The target is the aspartate carbamoyltransferase regulatory chain of Methanothermobacter thermautotrophicus.

Target sequence: MDMKKPFELRVKPIKNGTVIDHITANRSLNVLNILGLPDGRSKVTVAMNMDSSQLGSKDIVKIENRELKPSEVDQIALIAPRATINIVRDYKIVEKAKVRLMDEVRGILRCPNPNCITNSDEGVENRFYVISEEPVLLRCYYCERLIEADEIESQF

Starting minibinder sequence: SEERRRREEMQVRMLERAAEAGEGDMDAQDELVKDMREYLGLPPGEKEDEFKELAEEFMSDVARAADEGQEALVKIAEEYLDKFERAAQQ

The predicted pose of the binder on its target:
């Protein structure tokens, strides 16, 4: 590349916000749904099917002026278990963390069994055991229904 | 000269890696460290922590200067290439 031509960054870096890298390829739209995006006001950049030395291919979501809630990170972990969350402040990555699931998840997805007590008017919070992360597999604490990746993805 | 051309090509490569990072591709930092090690003739893994820190600082400085024009970006690349070269000699 000839240094005589002006060099400008094609996509401007964010000053503050979040970069979600290493998203499972083609799952970025599910990540946006988890985050309530697009919302008509937030600047969001999405890159899909990028080459990745770690994954073969990946998606990337970059969001200006937003940091994620813990519940949102937990939901992302269900659909993109290898994702990394990069928090940017003043053009600097101040925190970098891989998503992870604990042994149990609560309050972040609905049990697909319509007869589960967590889907009734009783006000019982949903609760699942995490059986596997890759591929994701959950077991409902109450009705023991197994929940697989496609059932999880369809909720987001 | 050939030496000058090679150095300029490396500076362009450094800025290309910073652009990738600005787009959100965080693998670009590791790739810059690998590119720099190859450029300086160092074995794999040598100066890993120091080069990672320099790469992070370089990319942050480029991101901060994104709207300041080519002259500013080229100056940052030159300053950091000097830093990488000095770190390799230690």
């Amino acid at each position: 590349m000839d240094m005589k031509k002006p060099f400008e960054l094609r996509v401007k870096p964010i000053k503050n916000g979040t970069v979600i890298d290493h998203i499972t390829a083609n799952r970025s739209l599910n990540v946006l749904n988890i985050l309530g995006l697009p919302d008509g006001r937030s600047k969001v950049t999405v890159a899909m099917n990028m080459d990745s030395s770690q994954l073969g291919s990946k998606d990337i979501v970059k969001i200006e002026n937003r940091e994620l809630k813990p519940s949102e990170v937990d939901q992302i972990a269900l659909i993109a278990p290898r994702a990394t969350i990069n928090i940017v402040r003043d053009y600097k990555i101040v925190e970098k963390a891989k998503v992870r699931l604990m042994d149990e998840v609560r309050g972040i997805l609905r049990c697909p069994n319509p007869n589960c007590i967590t889907n009734s008017d009783e006000g019982v919070e949903n609760r699942f055991y995490v059986i596997s992360e890759e591929p994701v597999l959950l077991r409902c604490y109450y009705c023991e229904r197994l929940i697989e990746a496609d059932e999880i993805e369809s909720q987001f | 000269s050939e030496e000058r051309r090679r150095r300029e090509e490396m500076q362009v490569r450094m800025l290309e890696r910073a652009a990738e990072a600005g787009e959100g591709d965080m693998d670009a930092q590791d790739e810059l460290v690998k590119d720099m090690r190859e450029y300086l003739g160092l074995p794999p893994g040598e100066k890993e922590d120091e080069f990672k820190e320099l790469a992070e600082e370089f990319m942050s400085d480029v991101a901060r200067a994104a709207d300041e024009g080519q002259e500013a970006l080229v100056k940052i690349a030159e300053e950091y290439l000097d830093k990488f070269e000095r770190a390799a000699q230690q």

Nothing here has been measured; every structure and outcome is a computed prediction.

With E16N/E23D/A66I, the binder's predicted hold on the target loosens. D23 trades packing on target V11 for a salt bridge with R10, I66 meets target F7 and L9 instead of P13, and N16 stays at the fringe. New contacts need not make up for old ones, and the starting sequence remains the working design.

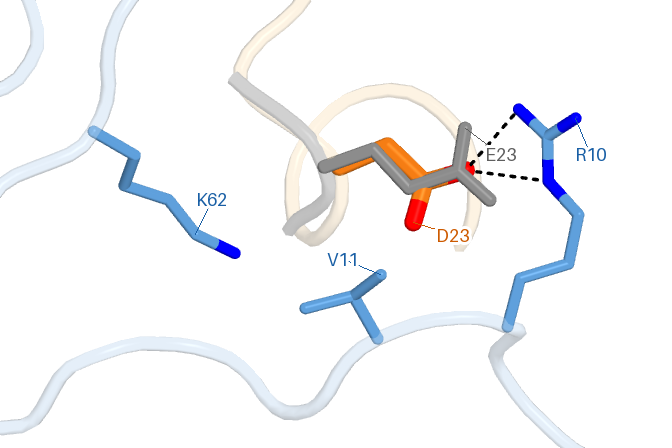
E23D with target R10, V11 and K62, showing the old side chain in gray, the new in orange and target residues in blue. The close-ups each come from a single predicted structure, whose polar contacts are dashed; some don't hold up in repeat predictions, and the text doesn't count them.

Q11Y/V12K/G24Y is expected to weaken binding. Y24 reaches a broad, nonpolar target patch including V19, V88 and I93, but the pose shifts, and K12 gives up the valine's packing on target M1 and M3. The ring may fit only at a cost elsewhere, and the variant is dropped.

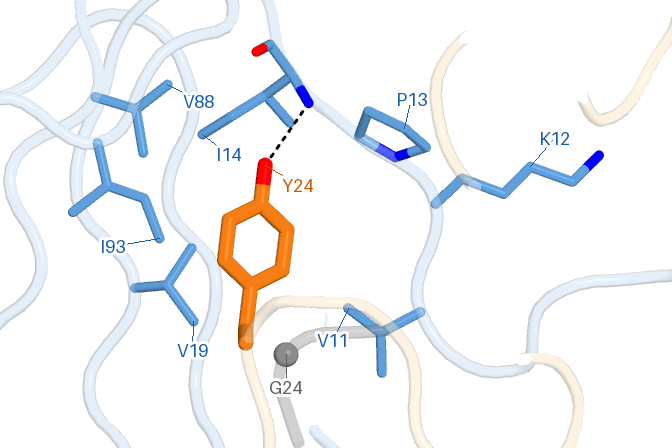
G24Y among target V11, P13, I14, V19, V88 and I93.

The short version for E23K/E46A/Q70K: likely no change in binding. K23 rests against target V11 as the glutamate did, suggesting that charge matters little to this contact. K70 loses the glutamine's hydrogen bonds to the target backbone, and binder position 46 is off the interface. Nothing is kept.

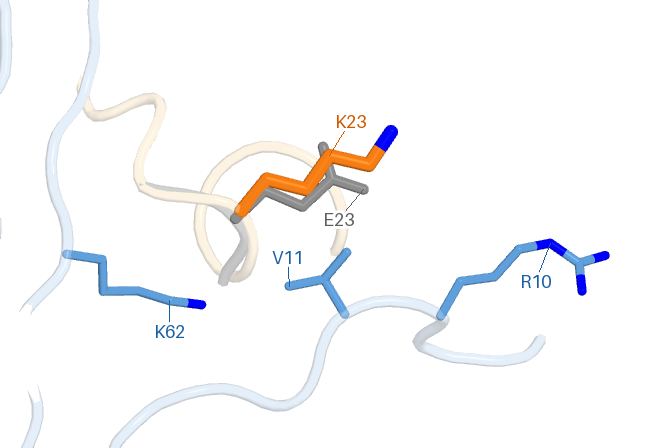
E23K beside target R10, V11 and K62.

One would expect the E23I/M26E/M59F variant to bind far more tightly than the working design. In the binder loop, I23 leaves target V11 for V88, Y91 and I93, a hydrophobic patch suited to a branched, nonpolar side chain. E26, in helix 2, gives up the methionine's packing on target V19, D21 and I93 and leans on H22, keeping its backbone hydrogen bond to D21 despite their like charges. F59 makes no lasting target contact. The new packing of I23 is a plausible cause, though no mutation is isolated, and all three enter the working design.

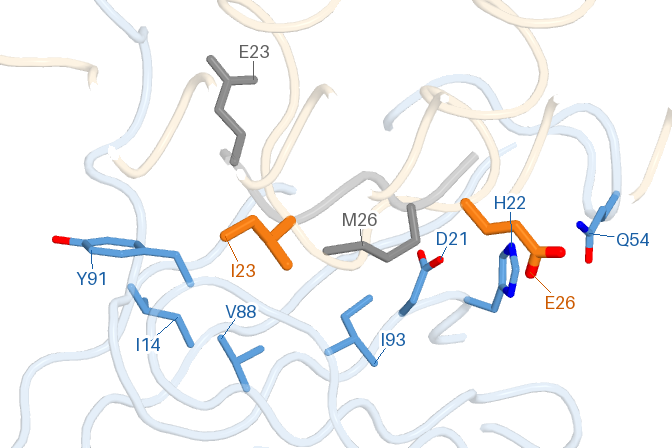
M26E and E23I with target D21, H22, V88, Y91 and I93.

With V12I/A18L/G24W, the modelled hold loosens sharply. The binder can no longer be placed reliably, so there are no new contacts to read. Binder A18 and G24 only graze the target beforehand, and bulkier residues may lack room there. The variant is discarded.

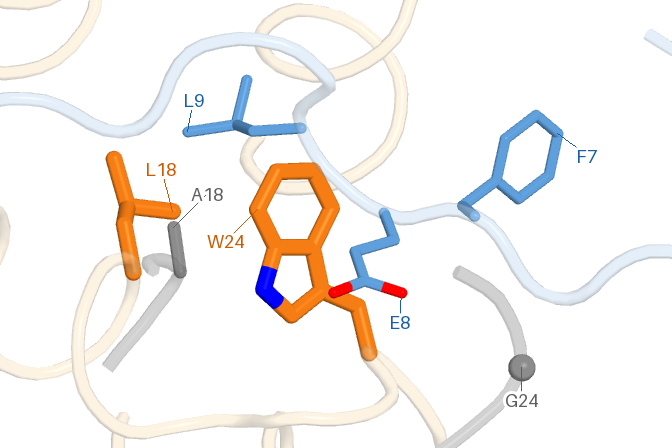
G24W and A18L with target F7, E8 and L9, the old binder overlaid on the new pose.

A18W/I23W/G24H is expected to weaken binding greatly. Yet W18 lies against target F7, L9 and P13, W23 spreads beyond the isoleucine's patch, and H24 hydrogen bonds to target K96. Meanwhile, the backbone hydrogen bond between binder A19 and target R10 disappears. The large rings may distort the loop's fit even as they add contacts, and none is kept.

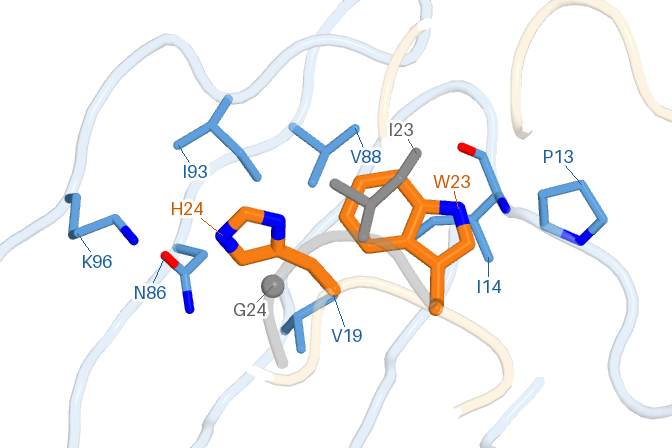
I23W and G24H with target P13, V19, N86, V88, I93 and K96.

The short version for I23P/E26D/S60R: likely much worse binding. No dependable pose emerges. The mutations put at risk the packing of binder I23, the contact of E26 with target H22, and the hydrogen bond from S60 to the backbone of target Y91. Their effects cannot be separated, and the working design stands.

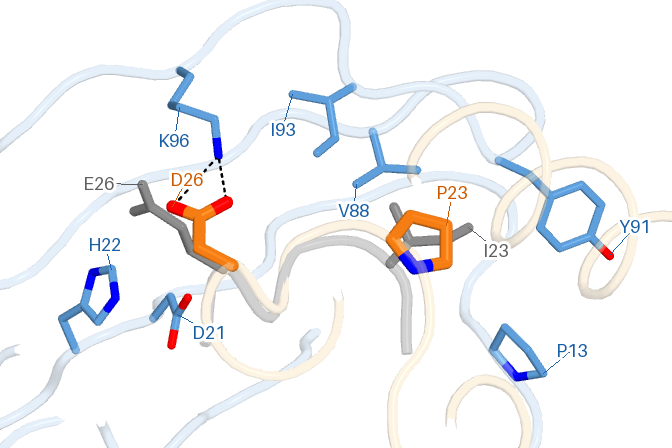
E26D and I23P with target D21, H22, V88, Y91 and I93.

One would expect V12L/I23V/E26S to bind more weakly than the working design. L12 still touches target M1 and M3, but the shorter V23 retains only I93 of the target patch. S26 adds hydrogen bonds to target D21 and H22 and removes a like-charge pairing. These apparent gains may not offset the lost packing, and the variant is set aside.

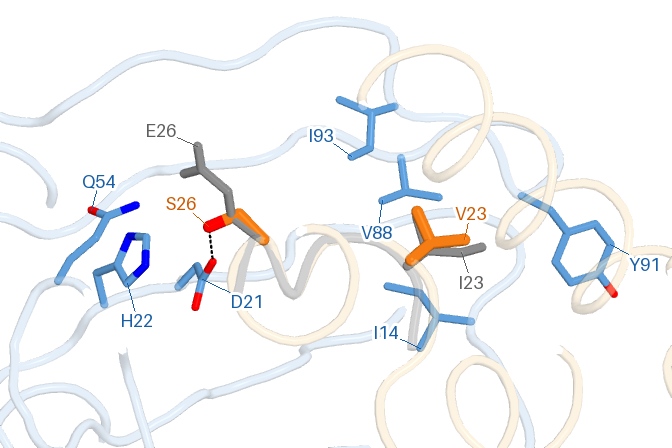
I23V and E26S with target D21, H22, V88, Y91 and I93.

With V12R/F51L/E56L, the predicted hold is essentially unchanged. The long R12 side chain preserves packing on target M1 and M3 and hydrogen bonds to the M1 backbone. L56 stays on target I93 but loses the salt bridge to K96, while L51 is off the interface. Gains and losses may cancel, and nothing carries forward.

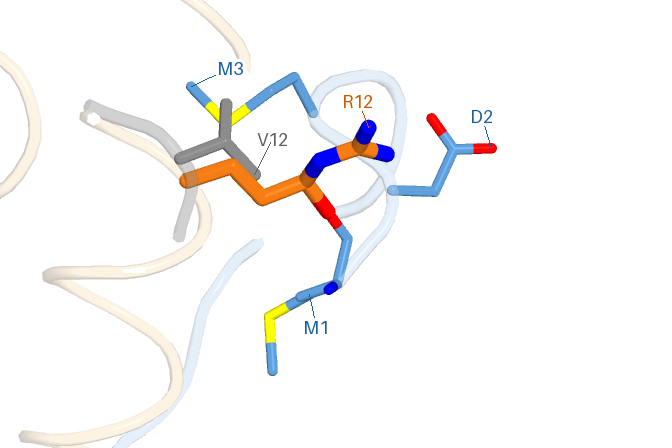
V12R beside target M1, D2 and M3.

E26G/D27Y/R64L is expected to weaken binding severely, and yields no trustworthy pose. In the working design, binder D27 hydrogen bonds to target H22, S52 and S53 and pairs with K58, a network that a bulky, neutral tyrosine is unlikely to reproduce. Glycine may also destabilize helix 2, and L64 cannot make the arginine's hydrogen bond to the backbone of target D90. All are rejected.

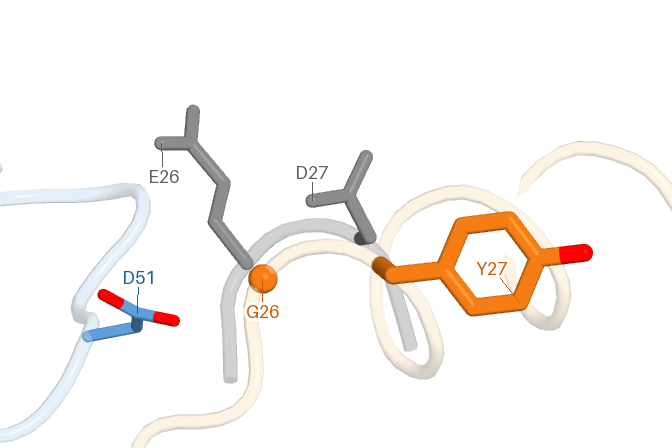
D27Y and E26G with target D51, the old binder overlaid on the new pose.

The short version for D25I/S60Y/Q70L: likely far worse binding. The binder's placement becomes uncertain. Each mutation replaces a polar partner: D25 pairs with target K58, while S60 and Q70 hydrogen bond to the target backbone at Y91 and K5, respectively. Any of these losses could contribute, and the working design stays as it is.

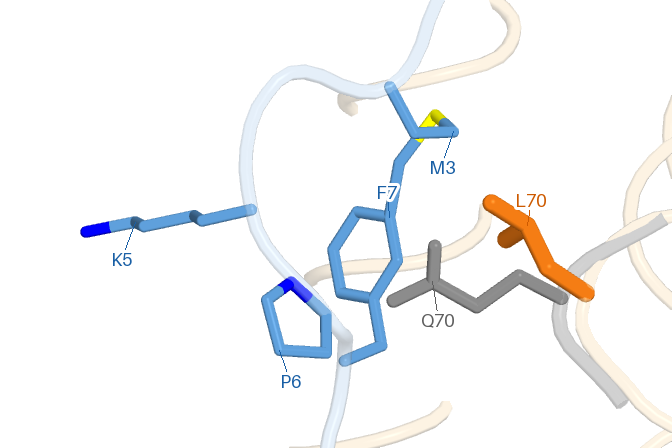
Q70L with target M3, K5, P6 and F7.

One would expect A21G/E79K/Q89A to bind slightly more tightly than the working design. Binder G21, in the loop, only brushes target K62, and K79 and A89 in helix 4 have no steady partner on the target. The contacts do not explain this small gain, but all three mutations carry forward.

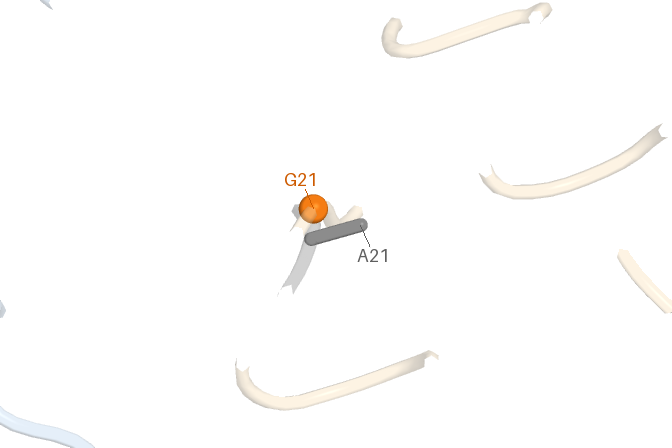
A close-up of A21G in the binder.

With E26S/V74I/A87V, the computed hold loosens greatly. S26 again hydrogen bonds to target D21 and H22, but loses the glutamate's packing on H22 and its hydrogen bond to Q54. I74 moves from target M1 and M3 to K4, and V87 is off the interface. Both variants carrying S26 fare worse, hinting that the glutamate's reach is useful, although neither tests it alone. This one is dropped too.

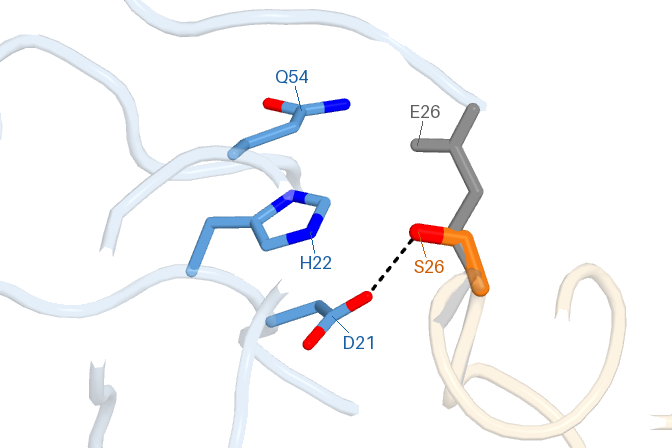
E26S with target D21, H22 and Q54.

D27H/A66L/D67Y is expected to weaken binding drastically, leaving no reliable pose. H27 removes the carboxylate facing target K58, and L66 adds bulk where alanine sits against target L9 and P13. Binder D67 has no steady contact to lose at this stage. A second collapse on replacing binder D27 suggests that its network matters, and the variant is discarded.

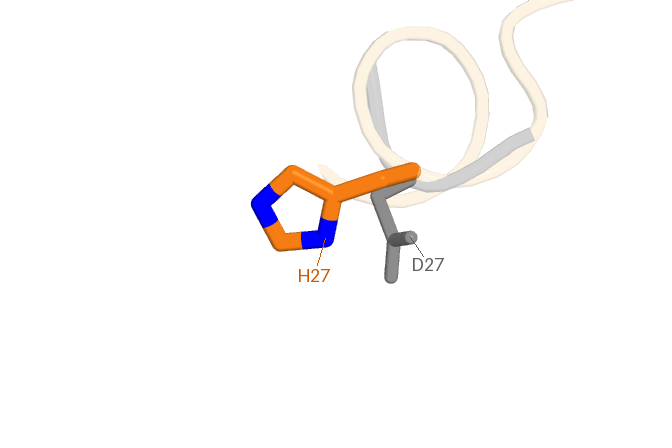
D27H, with the old binder overlaid on the new pose.

The short version for I23V/E56T/Q70L: likely worse binding. V23 keeps target V88 and I93 but loses Y91, T56 only grazes target I93, and L70 exchanges target P6 for M3. Thinner coverage of the hydrophobic patch is one possible cause. None of these is adopted.

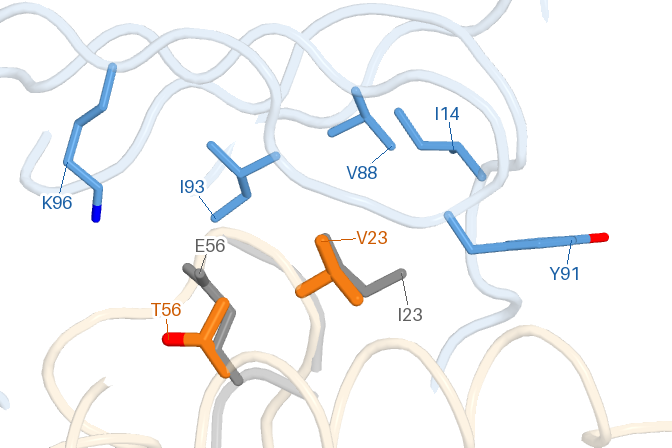
I23V and E56T with target I14, V88, Y91, I93 and K96.

One would expect V12R/I23P/D30E to bind about as tightly as the working design. P23 touches only target I93, but E30 gains a hydrogen bond to target S53, and R12 lies along target M3, K5 and F7 despite sharing the lysine's charge. Reduced packing at binder position 23 can apparently be tolerated or offset, so proline alone probably does not explain the earlier I23P/E26D/S60R result. The working design is retained.

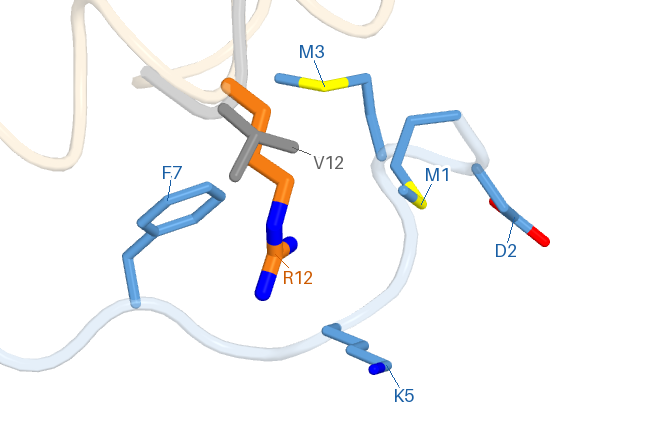
V12R with target M1, D2, M3, K5 and F7.

With R7L/Q11I/Q70D, the predicted hold tightens. In helix 1, I11 settles against target M3, which the glutamine only skimmed, and a nonpolar side chain plausibly suits that methionine better. Neither L7 nor D70 has a steady target contact, while binder D67 now meets target P13 and hydrogen bonds to Y91. The credit cannot be divided, and all three mutations are kept.

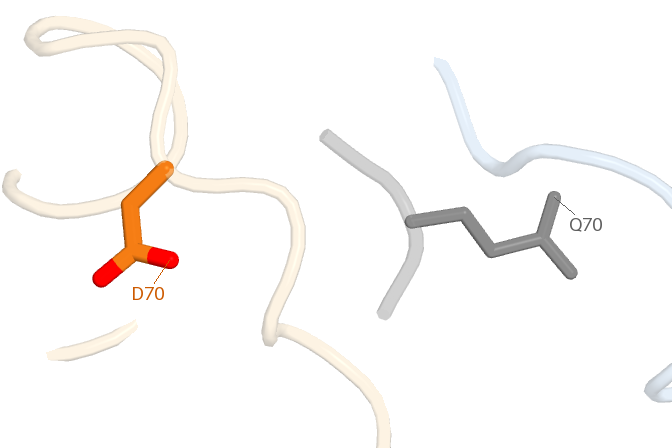
Q70D, with the old binder overlaid on the new pose.

The best design overall combines E23I/M26E/M59F, A21G/E79K/Q89A and R7L/Q11I/Q70D. It is predicted to bind far better than the start, with a confidently modelled interface.

Final sequence: SEERRRLEEMIVRMLERAAEGGIGDEDAQDELVKDMREYLGLPPGEKEDEFKELAEEFFSDVARAADEGDEALVKIAEKYLDKFERAAAQ

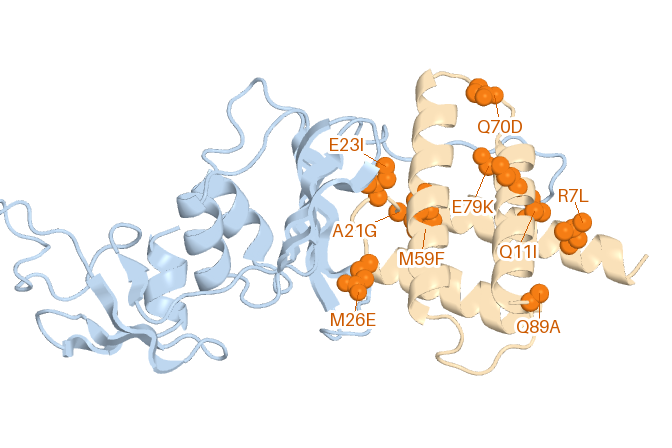
The final complex, with the target in pale blue, the binder in pale orange and side chains that differ from the start as orange spheres.

The predictions favor a binder whose loop and adjoining helix 2 present a nonpolar side chain followed by an acidic stretch. Isoleucine at position 23 covers target V88, Y91 and I93, and G24 hydrogen bonds through its backbone to target N86. Binder D25 and D27 pair with target K58, D27 also hydrogen bonds to H22, S52 and S53, and binder E26 reaches target H22 and Q54. In helix 1, nonpolar I11, V12 and L15 meet target M1, M3 and F7, though arginine appears tolerable at position 12. Helix 3 supplies small A63 and A66 against target P13 and L9, and polar S60, R64 and D67 for hydrogen bonds to target D90 and Y91.

The predictions disfavor variants with aromatic rings at binder position 24, bulkier residues at 18, 60 or 66, valine or tryptophan at 23, a shorter residue at 26, or no aspartate at 25 or 27. Because the mutations come in groups, each of these preferences is an inference. On this target, extra contacts from large side chains are no guarantee of better predicted binding.